# Minibinder variants against the MI domain of human eIF4G2

The binder covered a largely helical, hydrophobic surface, with an adjoining loop and a few charged residues, on the MI domain of human eukaryotic translation initiation factor 4 gamma 2 (eIF4G2). All structures and binding effects described here came from computation rather than measurement.

Target sequence: ELLKLTETVVTEYLNSGNANEAVNGVREMRAPKHFLPEMLSKVIILSLDRSDEDKEKASSLISLLKQEGIATSDNFMQAFLNVLDQCPKLEVDIPLVKSYLAQFAARAIISELVSISELAQPLE

Starting binder: MTDKEYYRLFFRKFRALVNSNVSDEEEQRRVNDMLSIANSIKDPRTRDLALLLLEALKIYLKKRKRVARAAAQ

Co-folded model of the target and the binder:
Amino acid sequence: ELLKLTETVVTEYLNSGNANEAVNGVREMRAPKHFLPEMLSKVIILSLDRSDEDKEKASSLISLLKQEGIATSDNFMQAFLNVLDQCPKLEVDIPLVKSYLAQFAARAIISELVSISELAQPLE
Amino acid sequence: MTDKEYYRLFFRKFRALVNSNVSDEEEQRRVNDMLSIANSIKDPRTRDLALLLLEALKIYLKKRKRVARAAAQ
Repeated sequence: ELLKLTETVVTEYLNSGNANEAVNGVREMRAPKHFLPEMLSKVIILSLDRSDEDKEKASSLISLLKQEGIATSDNFMQAFLNVLDQCPKLEVDIPLVKSYLAQFAARAIISELVSISELAQPLE
Repeated sequence: MTDKEYYRLFFRKFRALVNSNVSDEEEQRRVNDMLSIANSIKDPRTRDLALLLLEALKIYLKKRKRVARAAAQ
């Protein structure tokens, strides 16, 4: 199913660094648009127990998916909030998860994946 | 103040700090003010997001200053 395909594409990308293969793999999934927030949350979650370099690769993939027109800033915001909601569970195995999420948010701001206005929207 | 009003105030200060170039001392004062505002939010989800975004802002400002110092050398 789509979750298993996502895990395969993302894991292979984090191991190899091959961005073109990752984008192609995502395109071949033909995922409906409503799955994209879940896909992006998996990109984040699968990186959490990996190196800092792999977390940066995860951010780069998300930015590339937006650049390619596959994902949107709103998809990222929904994914980010989804992972934030899971933090009590994730903290059991990954004590620094909130720190890692702050770094994902910072990289998203720096790369212009999200704007300040978009960051404000979920809480208005 | 309501949570919504605290969050709006938080983001007003967030935008102002992103767009400013203030001393490290003034930056810390503004960060402390924003921290107080975030901690005044009662809804845990909203509070956690504000606190996380404040940390993201601190990371962003630190990187921006590091890049600026490297360019000046």

The 73-residue minibinder met this surface with its first and third helices. Each variant was made from the running best, initially the starting design, and compared with it.

1. Ile59→His changed a third-helix residue that lay against the target's Ala102, Gln103 and Ala106. Scoring suggested far poorer binding, and the edit was dropped. No reliable pose emerged, but a polar ring probably suited this alanine-rich patch less well than a branched hydrocarbon.

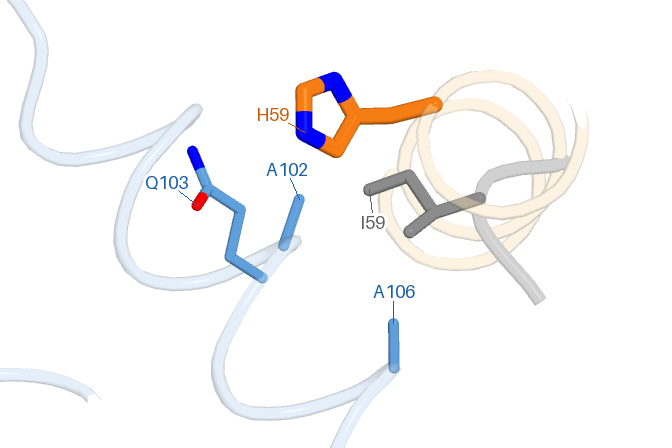
Ile59→His, with the old side chain gray, the new one orange, and target Ala102, Gln103 and Ala106 blue. These views use one predicted model apiece and draw its polar contacts as dashes; the text follows the consensus of the predictions, so the two can differ.

2. Tyr7→Leu + Ala56→Tyr altered both helices. Tyr7, in the first, hydrogen-bonded to the backbone of target Leu119 and touched Ala120 and Leu123; Ala56, in the third, faced target Ala102, Ala105 and Ala106. The predicted effect on binding was a reduction. The binder sat differently, with Leu7 grazing target Leu81 and Tyr56 against target Gln103 and Ala106. The lost hydrogen bond, the added bulk or both could have been responsible.

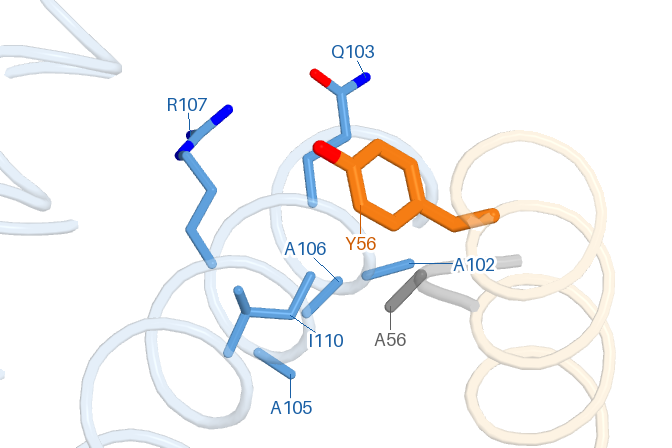
Ala56→Tyr with target Ala102, Gln103, Ala105 and Ala106.

3. Phe11→Ala removed a first-helix ring that rested on target Ile116, Leu119 and Ala120. This binder was predicted to stick less well than the running best. Ala11 only brushed target Ala120 and Glu124, and the binder's Arg15 left target Ile116. In this background, the lost hydrophobic contact apparently went uncompensated.

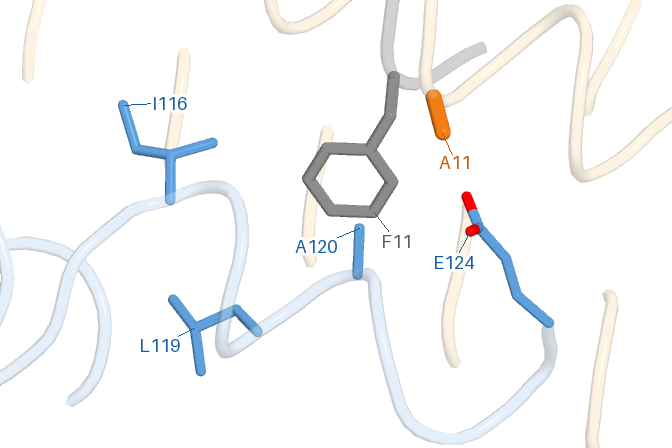
Phe11→Ala with target Ile116, Leu119, Ala120 and Glu124.

4. Thr46→Trp + Tyr60→Asp replaced third-helix residues that touched target Leu123 and Ile110, respectively. The pair severely compromised predicted affinity, and the binder could not be placed with confidence. Crowding by tryptophan and a charge beside isoleucine were both plausible causes.

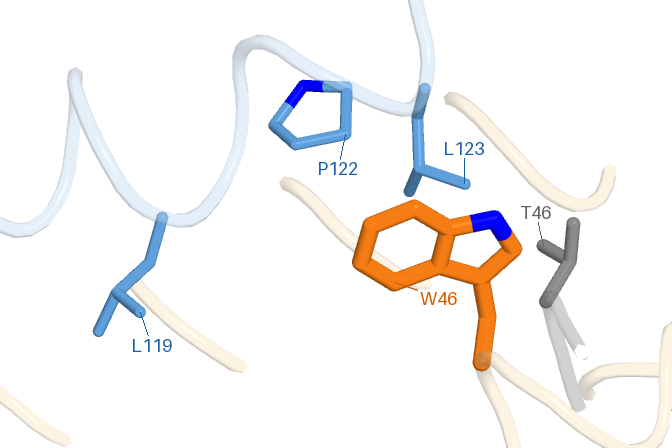
Thr46→Trp with target Leu119, Pro122 and Leu123.

5. Thr46→Leu changed only the residue beside target Leu123. Scoring pointed to poorer binding. Leu46 kept that contact, but the binder's Phe11 left target Ile116, and its Tyr7 moved the backbone hydrogen bond to target Ala120. The larger side chain may have nudged the first helix.

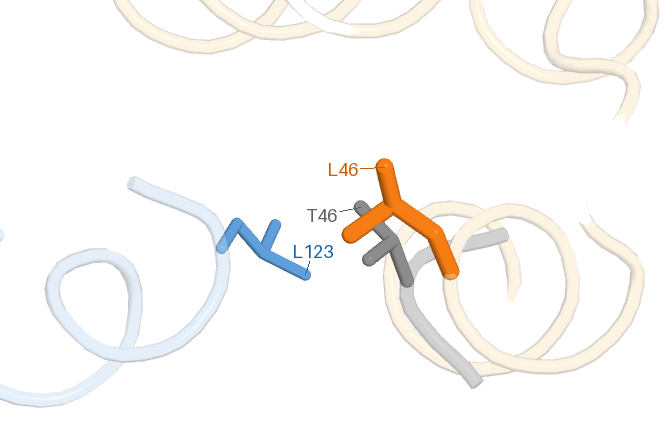
Thr46→Leu beside target Leu123.

6. Ala56→Ile enlarged the residue facing target Ala102, Ala105 and Ala106. Judged against the running best, computed binding fell. Ile56 kept those partners and reached target Leu119, which the binder's Tyr7 no longer hydrogen-bonded and Phe11 no longer lay against. The site probably had little room beyond a methyl group.

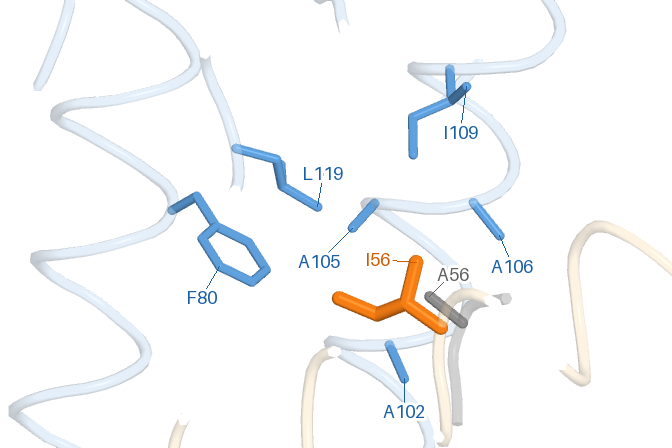
Ala56→Ile with target Ala102, Ala105, Ala106 and Leu119.

7. Phe11→Tyr added a hydroxyl to the ring on target Ile116, Leu119 and Ala120. The variant was expected to bind about as well as the running best and was not kept. Tyr11 lay on target Ala120 and Pro122, while the binder's Lys4 formed a salt bridge with target Glu124. Gains and losses seemed to cancel.

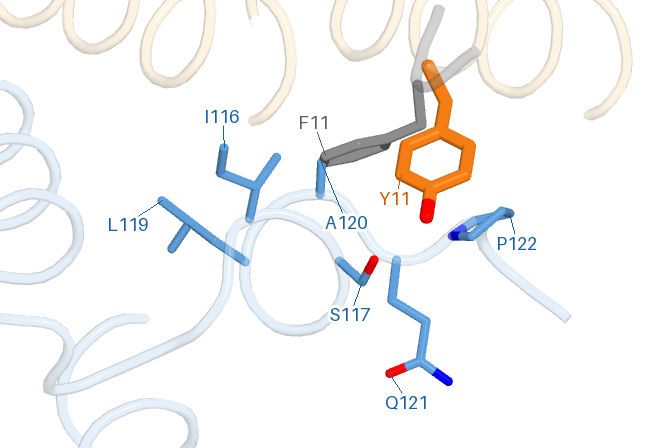
Phe11→Tyr with target Ile116, Leu119, Ala120 and Pro122.

8. Lys63→Leu removed a third-helix charge that scarcely reached target Ile110. The edit left predicted affinity about level and was set aside. Leu63 made equally faint contact, so it probably buried little extra surface.

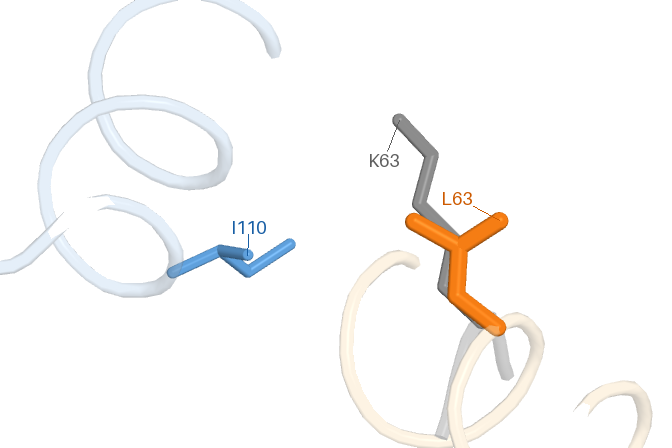
Lys63→Leu beside target Ile110.

9. Ile59→Leu + Tyr60→Trp changed neighbours, the first on target Ala102, Gln103 and Ala106 and the second on Ile110. Scoring indicated weaker binding. Trp60 still met target Ile110, but Leu59 only skimmed target Ser99, Ala102 and Gln103, and the binder's Leu49 lost target Leu81 and Leu84. Together the edits may have loosened the third helix's fit.

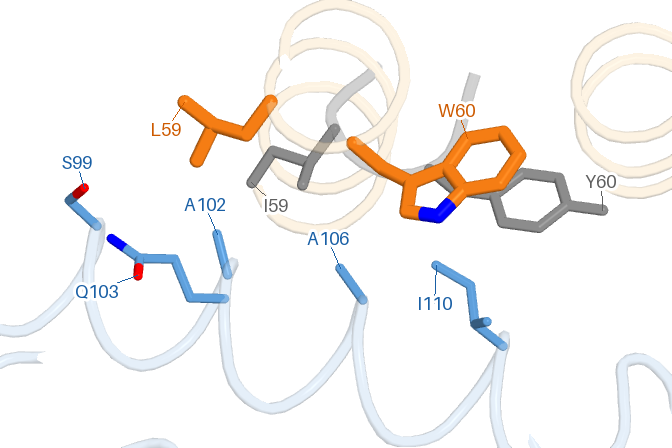
Ile59→Leu + Tyr60→Trp with target Ser99, Ala102, Gln103, Ala106 and Ile110.

10. Lys4→Arg + Ala56→Gln changed a first-helix residue just within reach of target Glu124 and the alanine facing target Ala102, Ala105 and Ala106. The computed effect was a large loss of binding, with no dependable pose. Crowding at position 56 would fit the earlier variants there, although glutamine was not tested alone.

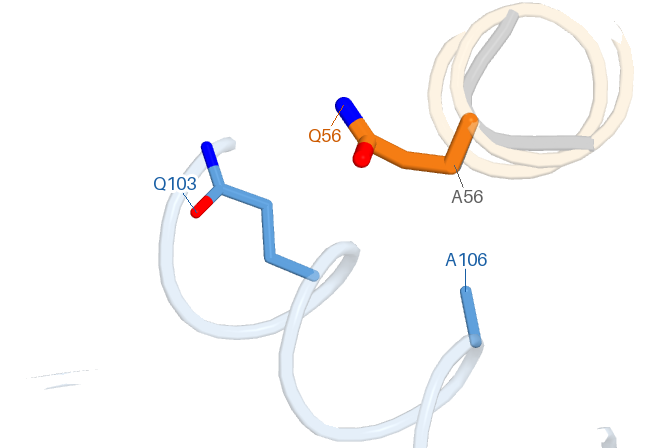
Ala56→Gln with target Gln103 and Ala106, the old binder laid onto the new pose.

11. Phe11→Ala + Thr46→Leu combined edits to the ring on target Ile116, Leu119 and Ala120 and the threonine on target Leu123. This binder was modelled to hold slightly less well than the running best. Ala11 touched target Ile116, Leu46 kept target Leu123, and the binder's Tyr7 hydrogen-bonded to the backbone of target Ile116. This rearrangement may explain why the separate penalties did not add up.

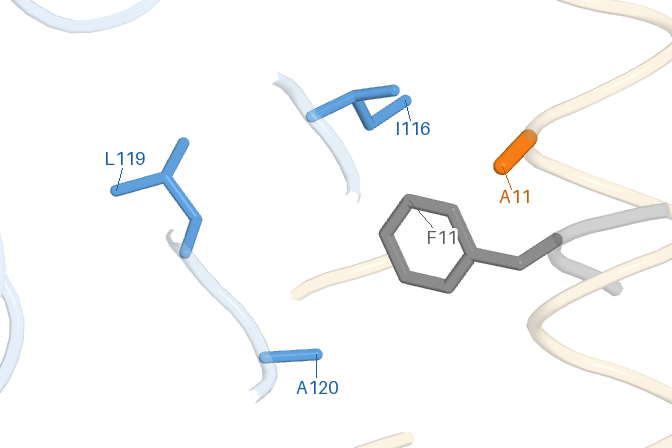
Phe11→Ala with target Ile116, Leu119 and Ala120.

12. Phe14→Trp enlarged a first-helix ring lying on target Ile109 and Ile116. The edit lowered predicted affinity. Trp14 traded target Ile109 for Ala120, and the binder's Phe11 lost target Ile116, suggesting that the indole displaced neighbouring packing.

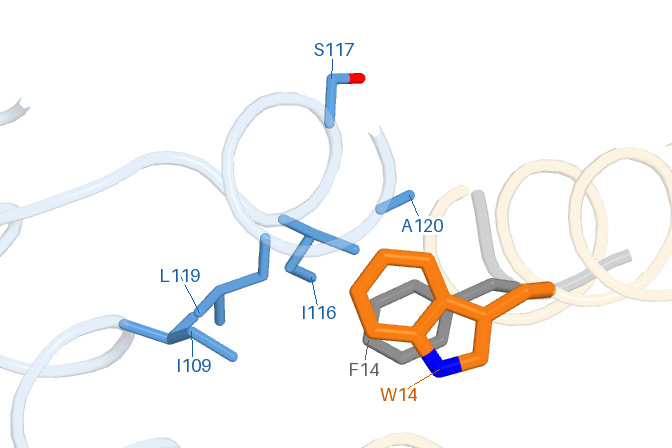
Phe14→Trp with target Ile109, Ile116 and Ala120.

13. Tyr7→Glu replaced the residue that hydrogen-bonded to target Leu119 and touched Ala120 and Leu123. Scoring suggested poorer binding, so the starting design remained the running best. Glu7 touched only target Pro122. A shorter, charged side chain probably could replace neither the ring's packing nor its hydrogen-bond donor.

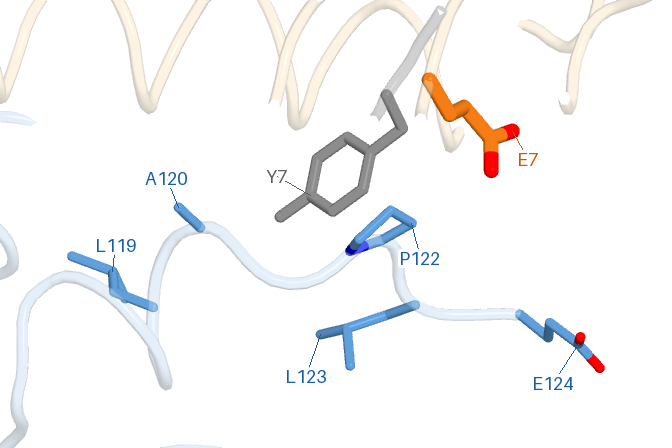
Tyr7→Glu with target Leu119, Ala120, Pro122 and Leu123.

14. Arg15→Val + Val18→Gly shortened two first-helix residues that both rested on target Ile116. The predicted effect was a large improvement, and this variant became the running best. Both new residues only grazed target Ile116, while the binder's Phe14 gained target Ala120 and its Leu52 gained target Lys98. Less bulk may have let the helices settle better, though neither edit could be credited alone.

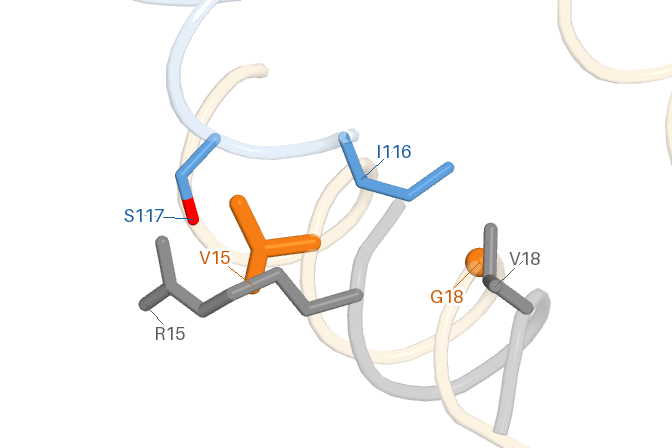
Arg15→Val + Val18→Gly with target Ile116 and Ser117.

15. Leu52→Ile moved the branch point of a third-helix residue set among target Phe80, Lys98, Leu101 and Ala102. This binder was predicted to stick better than the running best and replaced it. Ile52 kept the same partners, while the binder's Asp48 gained packing against target Lys98 and its Ala56 regained target Ala105 and Ala106. The new shape likely seated the helix more closely.

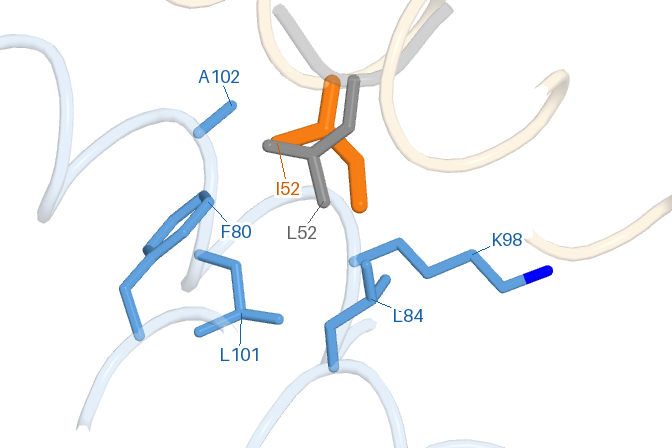
Leu52→Ile with target Phe80, Leu84, Lys98, Leu101 and Ala102.

16. Phe11→Ala was applied to the new running best, where the ring lay on target Ala120. The edit slightly boosted computed affinity and was carried forward. Ala11 hardly reached that residue. The ring had already lost target Ile116 and Leu119, which probably made it more dispensable than in variant 3, but the contacts did not explain the gain.

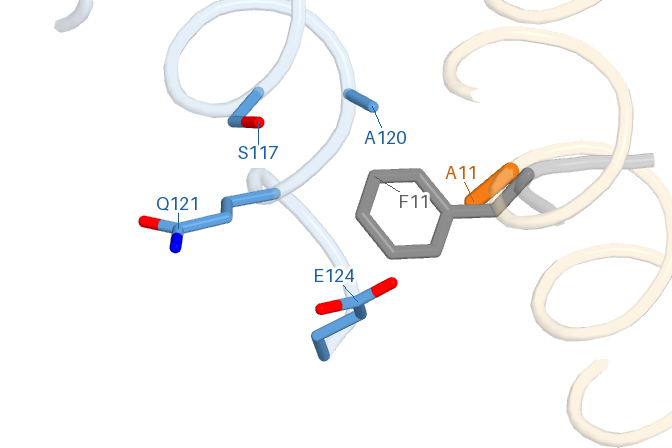
Phe11→Ala with target Ser117, Ala120, Gln121 and Glu124.

17. Asn19→Phe + Lys63→His changed a first-helix residue that brushed target Ile116 and the lysine now resting on target Ile110. Scoring suggested essentially unchanged binding, and neither edit was kept. Phe19 settled against target Ile116 and His63 retained target Ile110, contacts perhaps too peripheral to matter.

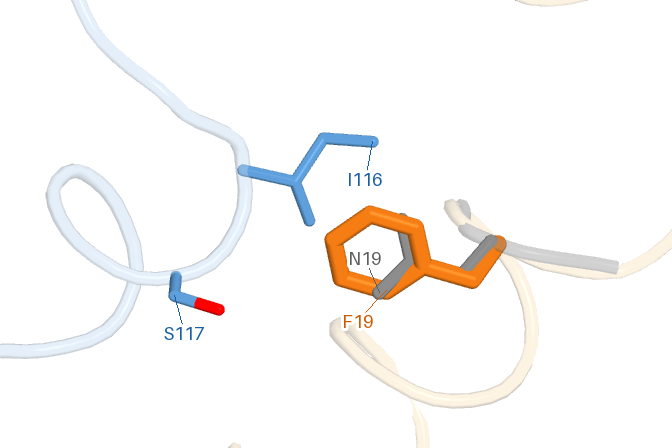
Asn19→Phe with target Ile116 and Ser117.

18. Ala11→Tyr + Lys63→Val replaced the alanine grazing target Ala120 and the lysine on target Ile110. The predicted effect was neutral, and the running best stood. Tyr11 hydrogen-bonded to target Gln121 and the Ser117 backbone and also touched Ala120 and Pro122, while Val63 kept target Ile110. The new bonds may only have repaid the cost of displacing water.

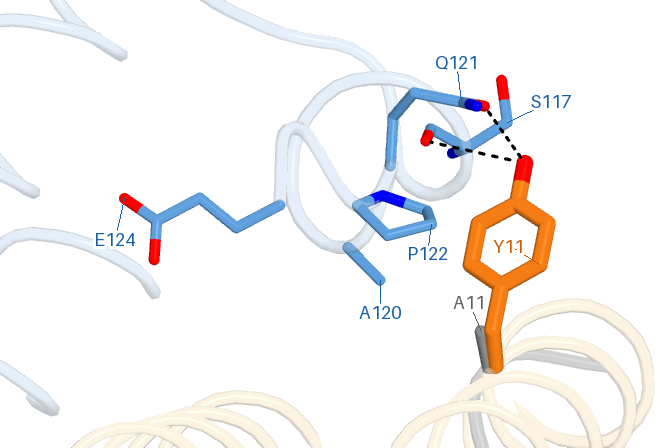
Ala11→Tyr with target Ser117, Ala120, Gln121 and Pro122.

The best design overall was variant 16, carrying Phe11→Ala + Arg15→Val + Val18→Gly + Leu52→Ile. Its interface was modelled with confidence, and it was predicted to bind far better than the start.

Final binder: MTDKEYYRLFARKFVALGNSNVSDEEEQRRVNDMLSIANSIKDPRTRDLALILLEALKIYLKKRKRVARAAAQ

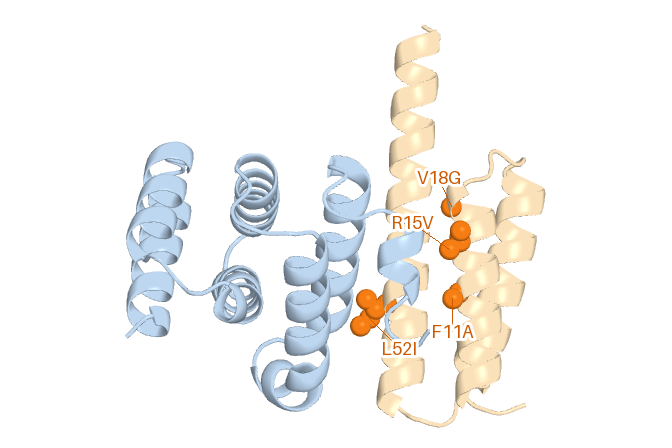
The whole final complex, with the target pale blue, the binder pale orange and side chains that differ from the start as orange spheres.

The predictions favored a closely fitting, hydrophobic face on the binder's third helix: Leu49 on target Leu81, Leu84 and Leu123, Ile52 and Leu53 around target Phe80, a small Ala56 and a branched Ile59 over target Ala102 and Ala106, and Tyr60 on target Ile109 and Ile110. The binder's Arg45 and Asp48, never varied, formed salt bridges with target Asp85 and Lys98.

On the first helix, they favored Tyr7 for packing and a backbone hydrogen bond, phenylalanine over tryptophan at 14, and the smaller pair Val15 and Gly18 near target Ile116. The preference at binder position 11 depended on the background, and positions 19 and 63 appeared tolerant. The predictions argued against bulk at binder positions 46 and 56, histidine at 59 and glutamate at 7, and less certainly against replacing Tyr60, which was changed only alongside other edits.